# Replacing residues in a minibinder against protein translation factor SUI1 homolog

The target is protein translation factor SUI1 homolog: MKVEFLLSEDEGGICPNCGLPRDLCVCETIAQEEAQIKVDVERRKWGRMYTVLSGFDKAVDLDDLSSQLKSKLACGGAAKHGHIELQGDHRGRIEDVLSDLGFPPEMIKIDWSNRPGRR

The starting design is this minibinder: PSRVERLAYLIIEAGYPEEVDEEITNTILDEIAAMKRSPEYREEARELKDVIKKEDPEFADDVRIEGGADGDISDEAFVDVLERIVRRALQ

Computed backbone of the complex, before any changes:
């Protein structure tokens, strides 16, 4: 099955930030090149899925942040080598939870290309 | 290698992220169940955890994370969480 985007009414539309047509817009590319929190998922042994958060400023206390994320998302997790790992696929809630913790949505880039739970 | 070492190697080698072999998975679960009934269970649980930590420290840490431990997980709790992880792969 080919990958289908859940298309919205703004496909082919005008970017509200820069005013260019979507296919000429580079706002997402520029944002990806700036320091931002990246959210992705990884498949691990025995079919387990982990949400991986990276790109935090080095002043951020990742041990404290991971503890708060684990509590709010009711999941396991740990801070490791400049990133945070959370058991499960939390991409659907992570933006709201991080916003509550002081990381506004414009700092957060979620990679939706991976599908959870696939064998 | 001991029986427990062989079980550890099997668990490490059979745990593919994308697909698991149902027969091998059930064999692993049967071996864990047998180990839990053994009078040497405490020692065997420690050995299983130690071998997995030595041979696949990332996976051992995944087991600890799944178990909710902030620090070192107990030997028997490690086995309980590991069994849960392996069993859920059949679902």
């Amino acid at each position: 099955m080919k990958v289908e985007f859940l298309l919205s009414e703004d496909e082919g539309g005008i970017c509200p930030n820069c005013g260019l047509p979507r296919d000429l817009c580079v706002c997402e590319t520029i944002a990806q090149e700036e320091a931002q929190i990246k959210v992705d998922v990884e498949r691990r042994k025995w079919g387990r899925m982990y949400t991986v958060l990276s790109g935090f400023d080095k002043a951020v206390d990742l041990d404290d942040l991971s503890s708060q994320l684990k509590s709010k998302l009711a999941c396991g997790g740990a801070a490791k080598h400049g990133h945070i790992e959370l058991q499960g696929d939390h991409r659907g809630r992570i933006e709201d939870v991080l916003s509550d913790l002081g990381f506004p949505p414009e700092m957060i880039k979620i990679d939706w290309s991976n599908r959870p739970g696939r064998r | 290698p001991s029986r427990v070492e062989r079980l550890a190697y099997l668990i490490i080698e059979a745990g593919y992220p994308e697909e698991v072999d149902e027969e091998i998975t059930n064999t692993i679960l049967d071996e864990i169940a047998a180990m839990k009934r053994s009078p040497e269970y405490r020692e065997e649980a420690r050995e299983l955890k130690d071998v997995i930590k030595k041979e696949d420290p990332e996976f051992a840490d995944d087991v600890r994370i799944e178990g909710g431990a902030d620090g070192d997980i107990s030997d028997e709790a490690f086995v309980d969480v590991l069994e849960r992880i392996v069993r859920r792969a059949l679902q």

All structures here are predicted, and every binding outcome is computed from them rather than measured.

## Phe59→Val/Ile85→Arg

What happens when the binder's Phe59 shrinks to valine and its Ile85 becomes arginine? Both lie against target Trp46, with the phenylalanine also touching target Lys45 and the isoleucine target Arg48.

The mutant ranks far worse than the starting design, which remains the incumbent, the best design so far. No reliable complex emerges. Lost hydrophobic cover for the tryptophan and repulsion from Arg48 are both plausible causes.

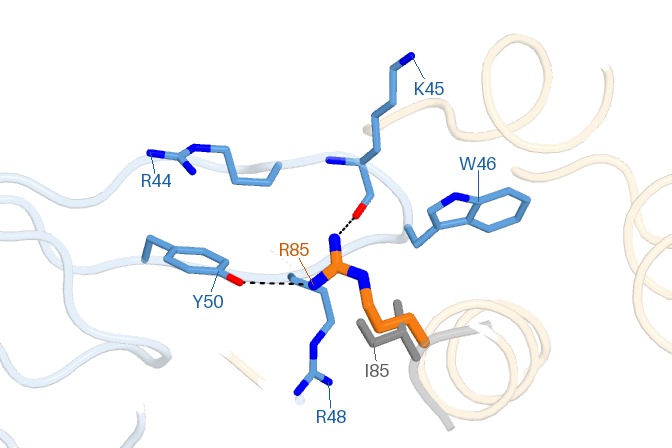
Ile85→Arg near target Trp46, Arg48 and Tyr50, with the old side chain gray, the new one orange and target residues blue. Throughout, dashed lines are the polar contacts of just the one model drawn; a bond that most other predictions lack is treated as absent in the text.

## Met35→Phe

Can phenylalanine stand in for Met35, a residue in the binder's second helix that makes no lasting contact with the target?

Predicted affinity is far lower, and the binder's placement becomes uncertain. Interface contacts don't explain this, though a rigid ring might disturb the binder's own fold.

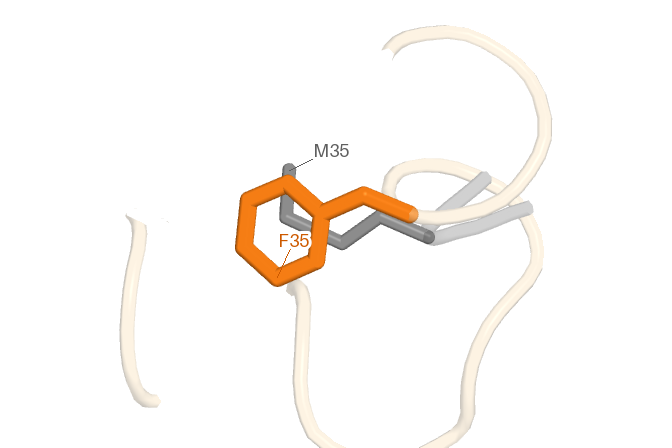
Met35→Phe laid onto the incumbent's pose, with no target residue near enough to draw.

## Gly15→Tyr/Phe59→Met

How does the binder fare with tyrosine at Gly15 and methionine at Phe59? The glycine, in the first helix, forms a backbone-to-backbone hydrogen bond with target Trp46, while the phenylalanine rests against target Lys45 and Trp46.

This pair ranks far lower and yields no dependable binding mode. Tyrosine may crowd the close backbone approach, or methionine may be a poor substitute for the aromatic ring.

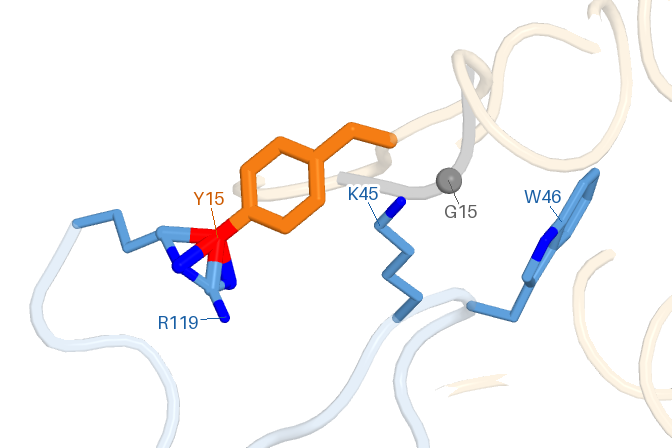
Gly15→Tyr with target Lys45, Trp46 and Arg119.

## Gly15→Ile/Glu18→Trp

What if Gly15, the backbone partner of target Trp46, becomes isoleucine, while Glu18, a binder loop residue salt-bridged to target Arg43, becomes tryptophan?

The result is a much lower predicted affinity, without a trustworthy pose. A branched side chain may not fit where glycine sits, and tryptophan cannot form the salt bridge, but the two effects aren't separated here.

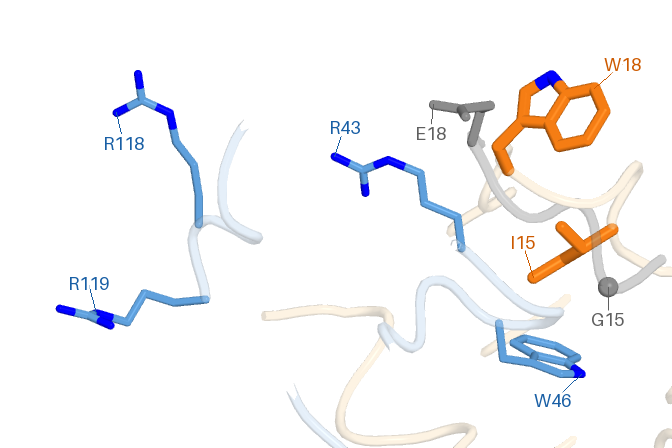
Gly15→Ile/Glu18→Trp with target Arg43, Trp46, Arg118 and Arg119.

## Ile65→Arg

Does arginine suit position 65 in the binder's fourth helix? The isoleucine there nestles against target Tyr50, Gly76, Gly77 and Ala78.

With this replacement alone, the design ranks far worse and cannot be docked with confidence. An aromatic ring and a run of tiny residues probably favor a compact hydrophobic partner and offer little compensation for burying a charge.

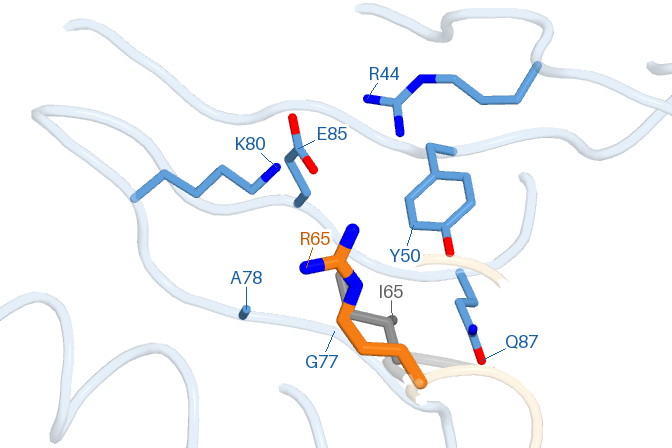
Ile65→Arg among target residues including Tyr50, Gly77 and Ala78.

## Asp62→Ser

What does serine do in place of Asp62? This fourth-helix residue forms a salt bridge with target Arg44 and meets target Tyr50 through packing and a backbone hydrogen bond, but also sits near the like-charged target Glu85.

Predicted affinity is far lower, and the complex is poorly defined. The salt bridge likely matters more than any relief from repulsion.

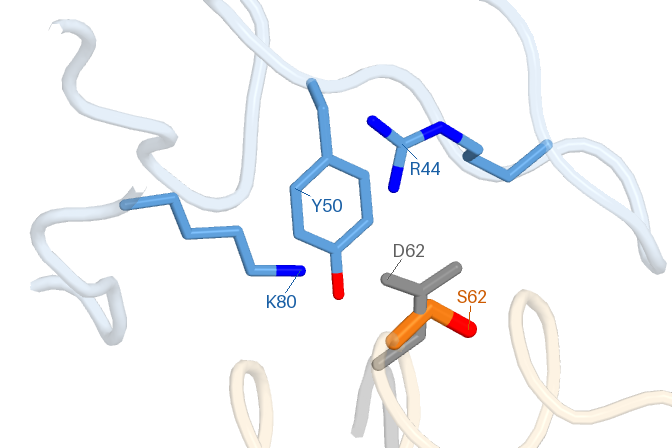
Asp62→Ser with target Arg44, Tyr50 and Lys80.

## Phe59→Arg

Can arginine's long side chain take over from the binder's Phe59 against target Lys45 and Trp46?

The mutant ranks far below the incumbent, with no convincing bound arrangement. This time the loss traces to position 59 alone, probably because a positive charge beside Lys45 replaces a hydrophobic ring.

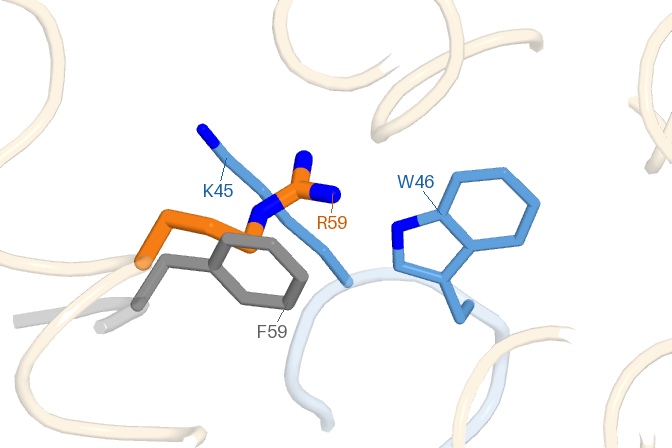
Phe59→Arg with target Lys45 and Trp46.

## Tyr16→Glu/Asp70→Asn

What comes of adding a negative charge in the first helix and removing one from a loop? The binder's Tyr16 only grazes target Trp46 and Gly47, and its Asp70 forms a salt bridge with target Lys70.

Predicted affinity is higher, and this mutant becomes the incumbent. Glu16 lies along target Lys45 and forms a salt bridge with it, while Asn70 holds Lys70 through a hydrogen bond. The new charge pair is an appealing explanation, although neither replacement is tested alone.

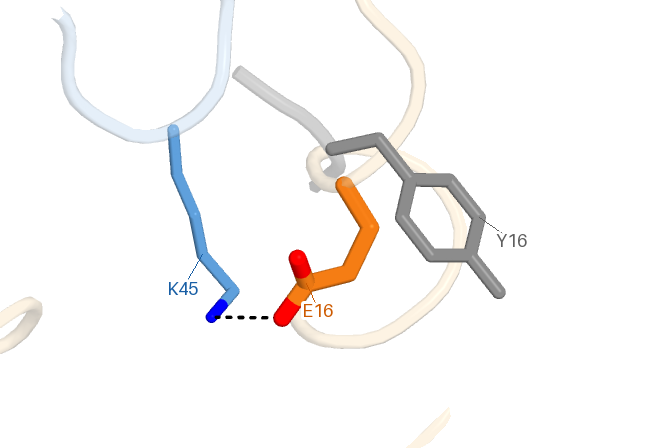
Tyr16→Glu with target Lys45.

## Gly15→Val/Glu16→Tyr

How do valine at position 15 and a return to tyrosine at 16 compare? In the incumbent, Gly15 hydrogen-bonds to the backbone of target Trp46, and Glu16 pairs with target Lys45.

The combination ranks worse. Tyr16 leans on Trp46, but the salt bridge is gone and Val15 makes no consistent contact. The binder's Ile11 and Val20 also lose their packing against Trp46, suggesting that the fit around the tryptophan loosens.

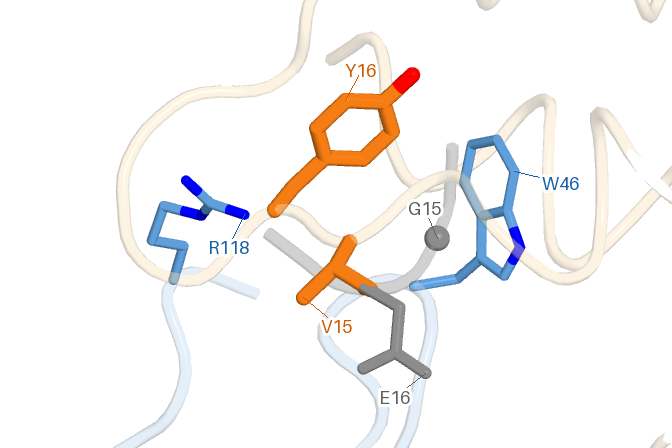
Gly15→Val/Glu16→Tyr with target Trp46 and Arg118, the old binder laid onto the new pose.

## Glu18→Trp/Ile85→Trp

What do tryptophans bring to binder positions 18 and 85? In this incumbent, Glu18 merely brushes target Arg43 and Arg119, while Ile85, in the fifth helix, sits against target Trp46 and Arg48.

Predicted affinity is lower. Trp18 rests on Arg43 and Trp85 keeps the isoleucine's partners, but the binder's Glu16 and Asp62 lose packing against target Lys45 and Arg44, respectively. Other contacts appear, so the added bulk may rearrange the interface without improving its fit.

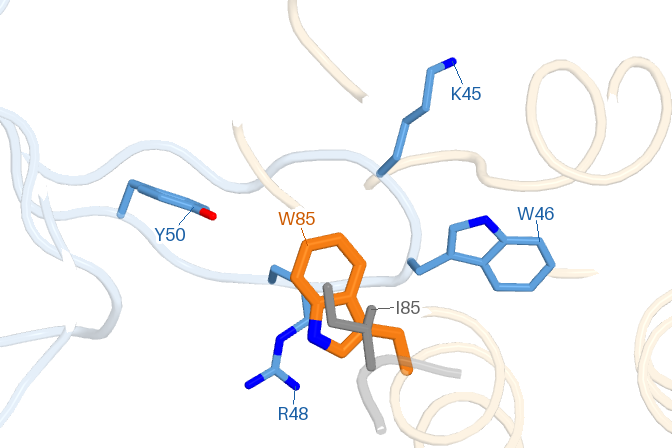
Ile85→Trp with target Lys45, Trp46, Arg48 and Tyr50.

## Ala69→Val/Gln91→Asn

What follows from putting valine at Ala69 and asparagine at Gln91? The alanine, in a binder loop, has no regular target contact, and the glutamine, at the chain's end, just skims target Arg119.

The mutant ranks higher, and both replacements are carried forward. Val69 still has no steady partner, while Asn91 makes a backbone hydrogen bond with target Arg118. That bond may help secure the binder's tail, though an indirect effect of valine is also possible.

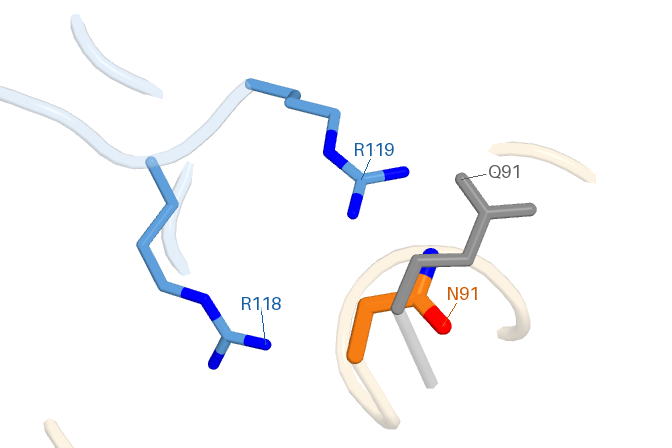
Gln91→Asn with target Arg118 and Arg119.

## Ile12→Asn/Asp62→Lys

What if the binder's Ile12 turns polar and its Asp62 reverses charge? The isoleucine contacts target Lys45, and the aspartate engages target Arg44 and Tyr50.

Predicted affinity is much lower, with no reliable pose to inspect. Lysine could in principle pair with target Glu85, but it would also face Arg44. This agrees with the serine result, although Asn12 may share the blame.

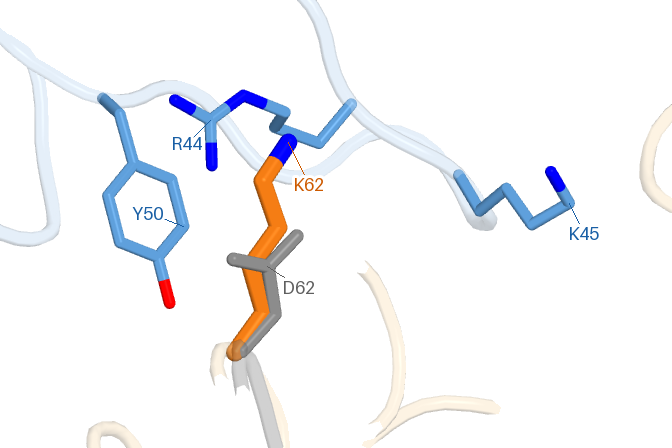
Asp62→Lys laid onto the incumbent's pose, with target Arg44, Lys45 and Tyr50.

## Glu18→Ala/Asp62→Phe

Can nonpolar side chains replace these two binder acids? Glu18 now forms salt bridges with target Arg43 and Arg115, and Asp62 bridges to target Arg44 beside Tyr50.

This mutant ranks far worse, and its position on the target is unresolved. Any aromatic contact with Tyr50 apparently cannot make up for the missing charges.

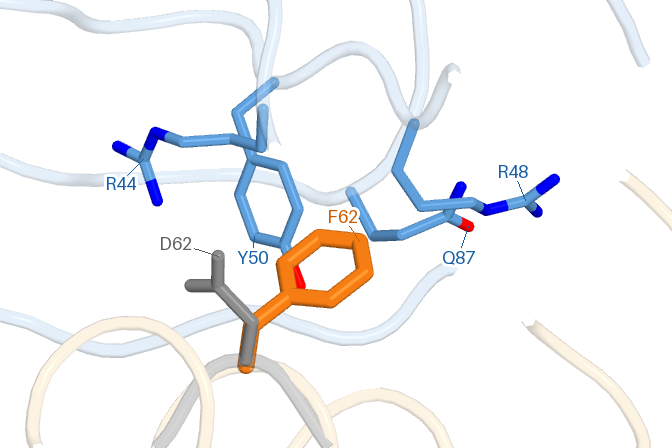
Asp62→Phe laid onto the incumbent's pose, with target Arg44, Arg48, Tyr50 and Gln87.

## Glu16→Tyr/Thr25→Arg

How does tyrosine at position 16 work alongside arginine at 25? The binder's Glu16 pairs with target Lys45, and Thr25, in its second helix, touches target Trp46.

Together they rank far lower. Tyr16 hardly reaches Lys45, and Arg25 makes only glancing contact with Trp46. Giving up both a salt bridge and close packing probably accounts for the drop.

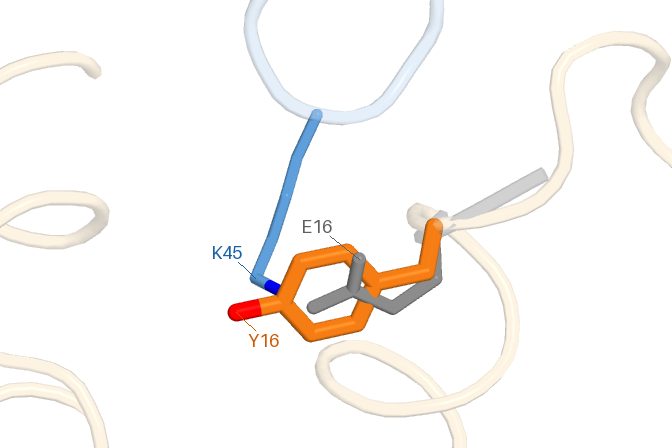
Glu16→Tyr with target Lys45.

## Glu18→Asp/Ile65→Trp

What about a shorter acid at binder position 18 and a larger hydrophobic residue at 65? Glu18 pairs with target Arg43 and Arg115, while Ile65 covers target Tyr50 and Gly76 through Ala78.

Predicted affinity is lower. Asp18 keeps only Arg43, and Trp65 settles against target Cys75, Gly76 and Gln87. The binder's Glu16, Asp61 and Asp62 lose their salt bridges to target Lys45, Lys80 and Arg44, perhaps because the large ring nudges the binder out of register.

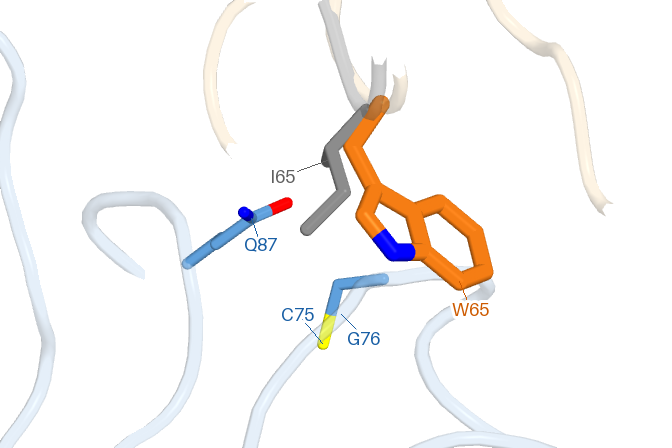
Ile65→Trp with target Cys75, Gly76 and Gln87, the old binder laid onto the new pose.

## Arg88→Asp

What does a charge reversal do in the binder's fifth helix, where Arg88 sits close to the similarly positive target Arg48?

The mutant ranks better and takes over as the incumbent. Asp88 tucks against Arg48 and forms a salt bridge. Turning repulsion into attraction is the likely reason, even though the binder's Arg84 now lies near that same target arginine.

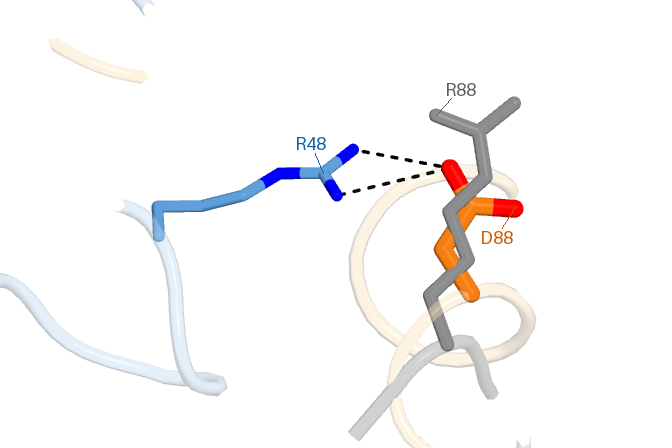
Arg88→Asp with target Arg48.

## Asp88→Glu

Does it matter if Asp88, now paired with target Arg48, is lengthened to glutamate?

Predicted affinity is essentially unchanged, so aspartate stays. Glu88 retains the salt bridge but shifts its packing to target Arg119, where it adds a backbone hydrogen bond. Charge seems to count for more than length here.

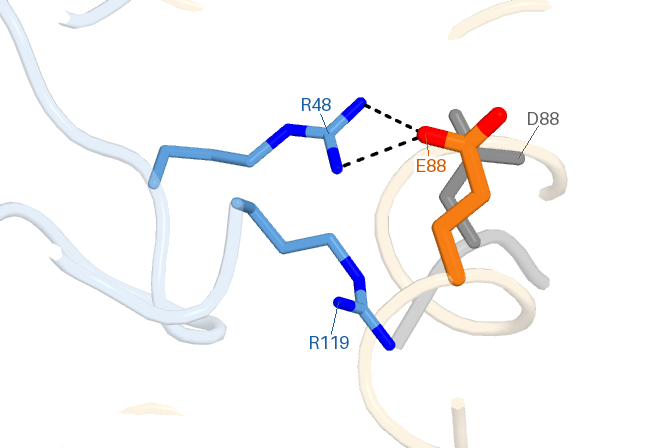
Asp88→Glu with target Arg48 and Arg119.

## Ile11→Phe

How does phenylalanine compare with Ile11, a first-helix binder residue that presses against target Trp46 and makes a backbone hydrogen bond to it?

It ranks lower. Phe11 preserves both interactions, but the binder's Ile12 trades packing on target Lys45 for a backbone hydrogen bond, and its Asp88 loses packing against target Arg48. The ring may shift its neighbors, though the contacts give no clear cause.

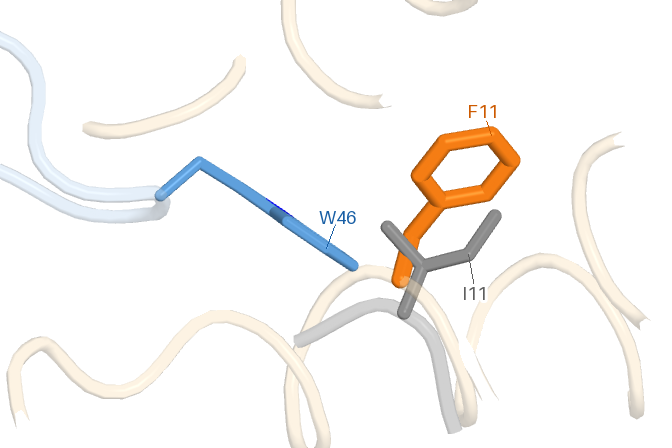
Ile11→Phe with target Trp46.

## The design with Tyr16→Glu/Ala69→Val/Asp70→Asn/Arg88→Asp/Gln91→Asn

The best design overall carries these five replacements, ranks far better than the start and has a confidently predicted interface.

Its sequence is: PSRVERLAYLIIEAGEPEEVDEEITNTILDEIAAMKRSPEYREEARELKDVIKKEDPEFADDVRIEGGVNGDISDEAFVDVLERIVRDALN

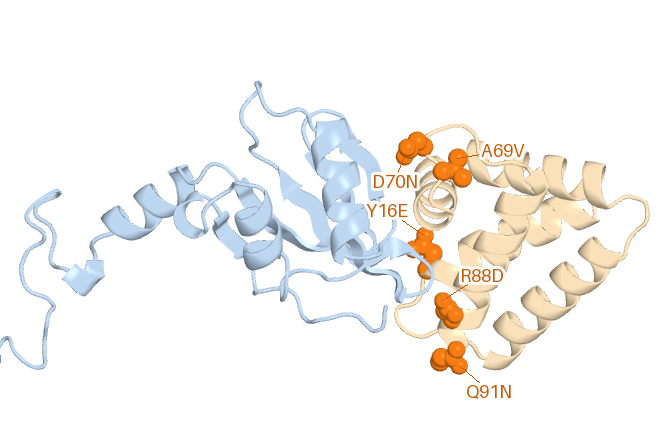
The final complex, with the target pale blue, the binder pale orange and side chains that differ from the start as orange spheres.

## What this target wants from a binder

The predictions favor a snug, largely hydrophobic pocket for target Trp46, built from the binder's Ile11, Ala14, Val20, Thr25, Ile28, Phe59, Ile85, Val86 and Ala89. Gly15 adds a backbone hydrogen bond, and every mutant with a side chain there ranks lower, though each also carries a second replacement. At binder position 65, compact isoleucine suits the patch around target Tyr50.

Around this core, the predictions favor acids facing the target's basic residues: Asp62 at Arg44, Glu16 at Lys45, and either aspartate or glutamate in position 88 at Arg48. The binder's Asp56, Asp61 and Glu66 add modelled salt bridges whose importance is untested, and its Asn70 and Asn91 supply hydrogen bonds.

The predictions disfavor positive charge at binder positions 59, 65 and 88, and losing the acid at 62. They also argue against bulky rings at 11 and 35 and, less certainly, at 65 and 85, where tryptophan is tried only alongside another replacement.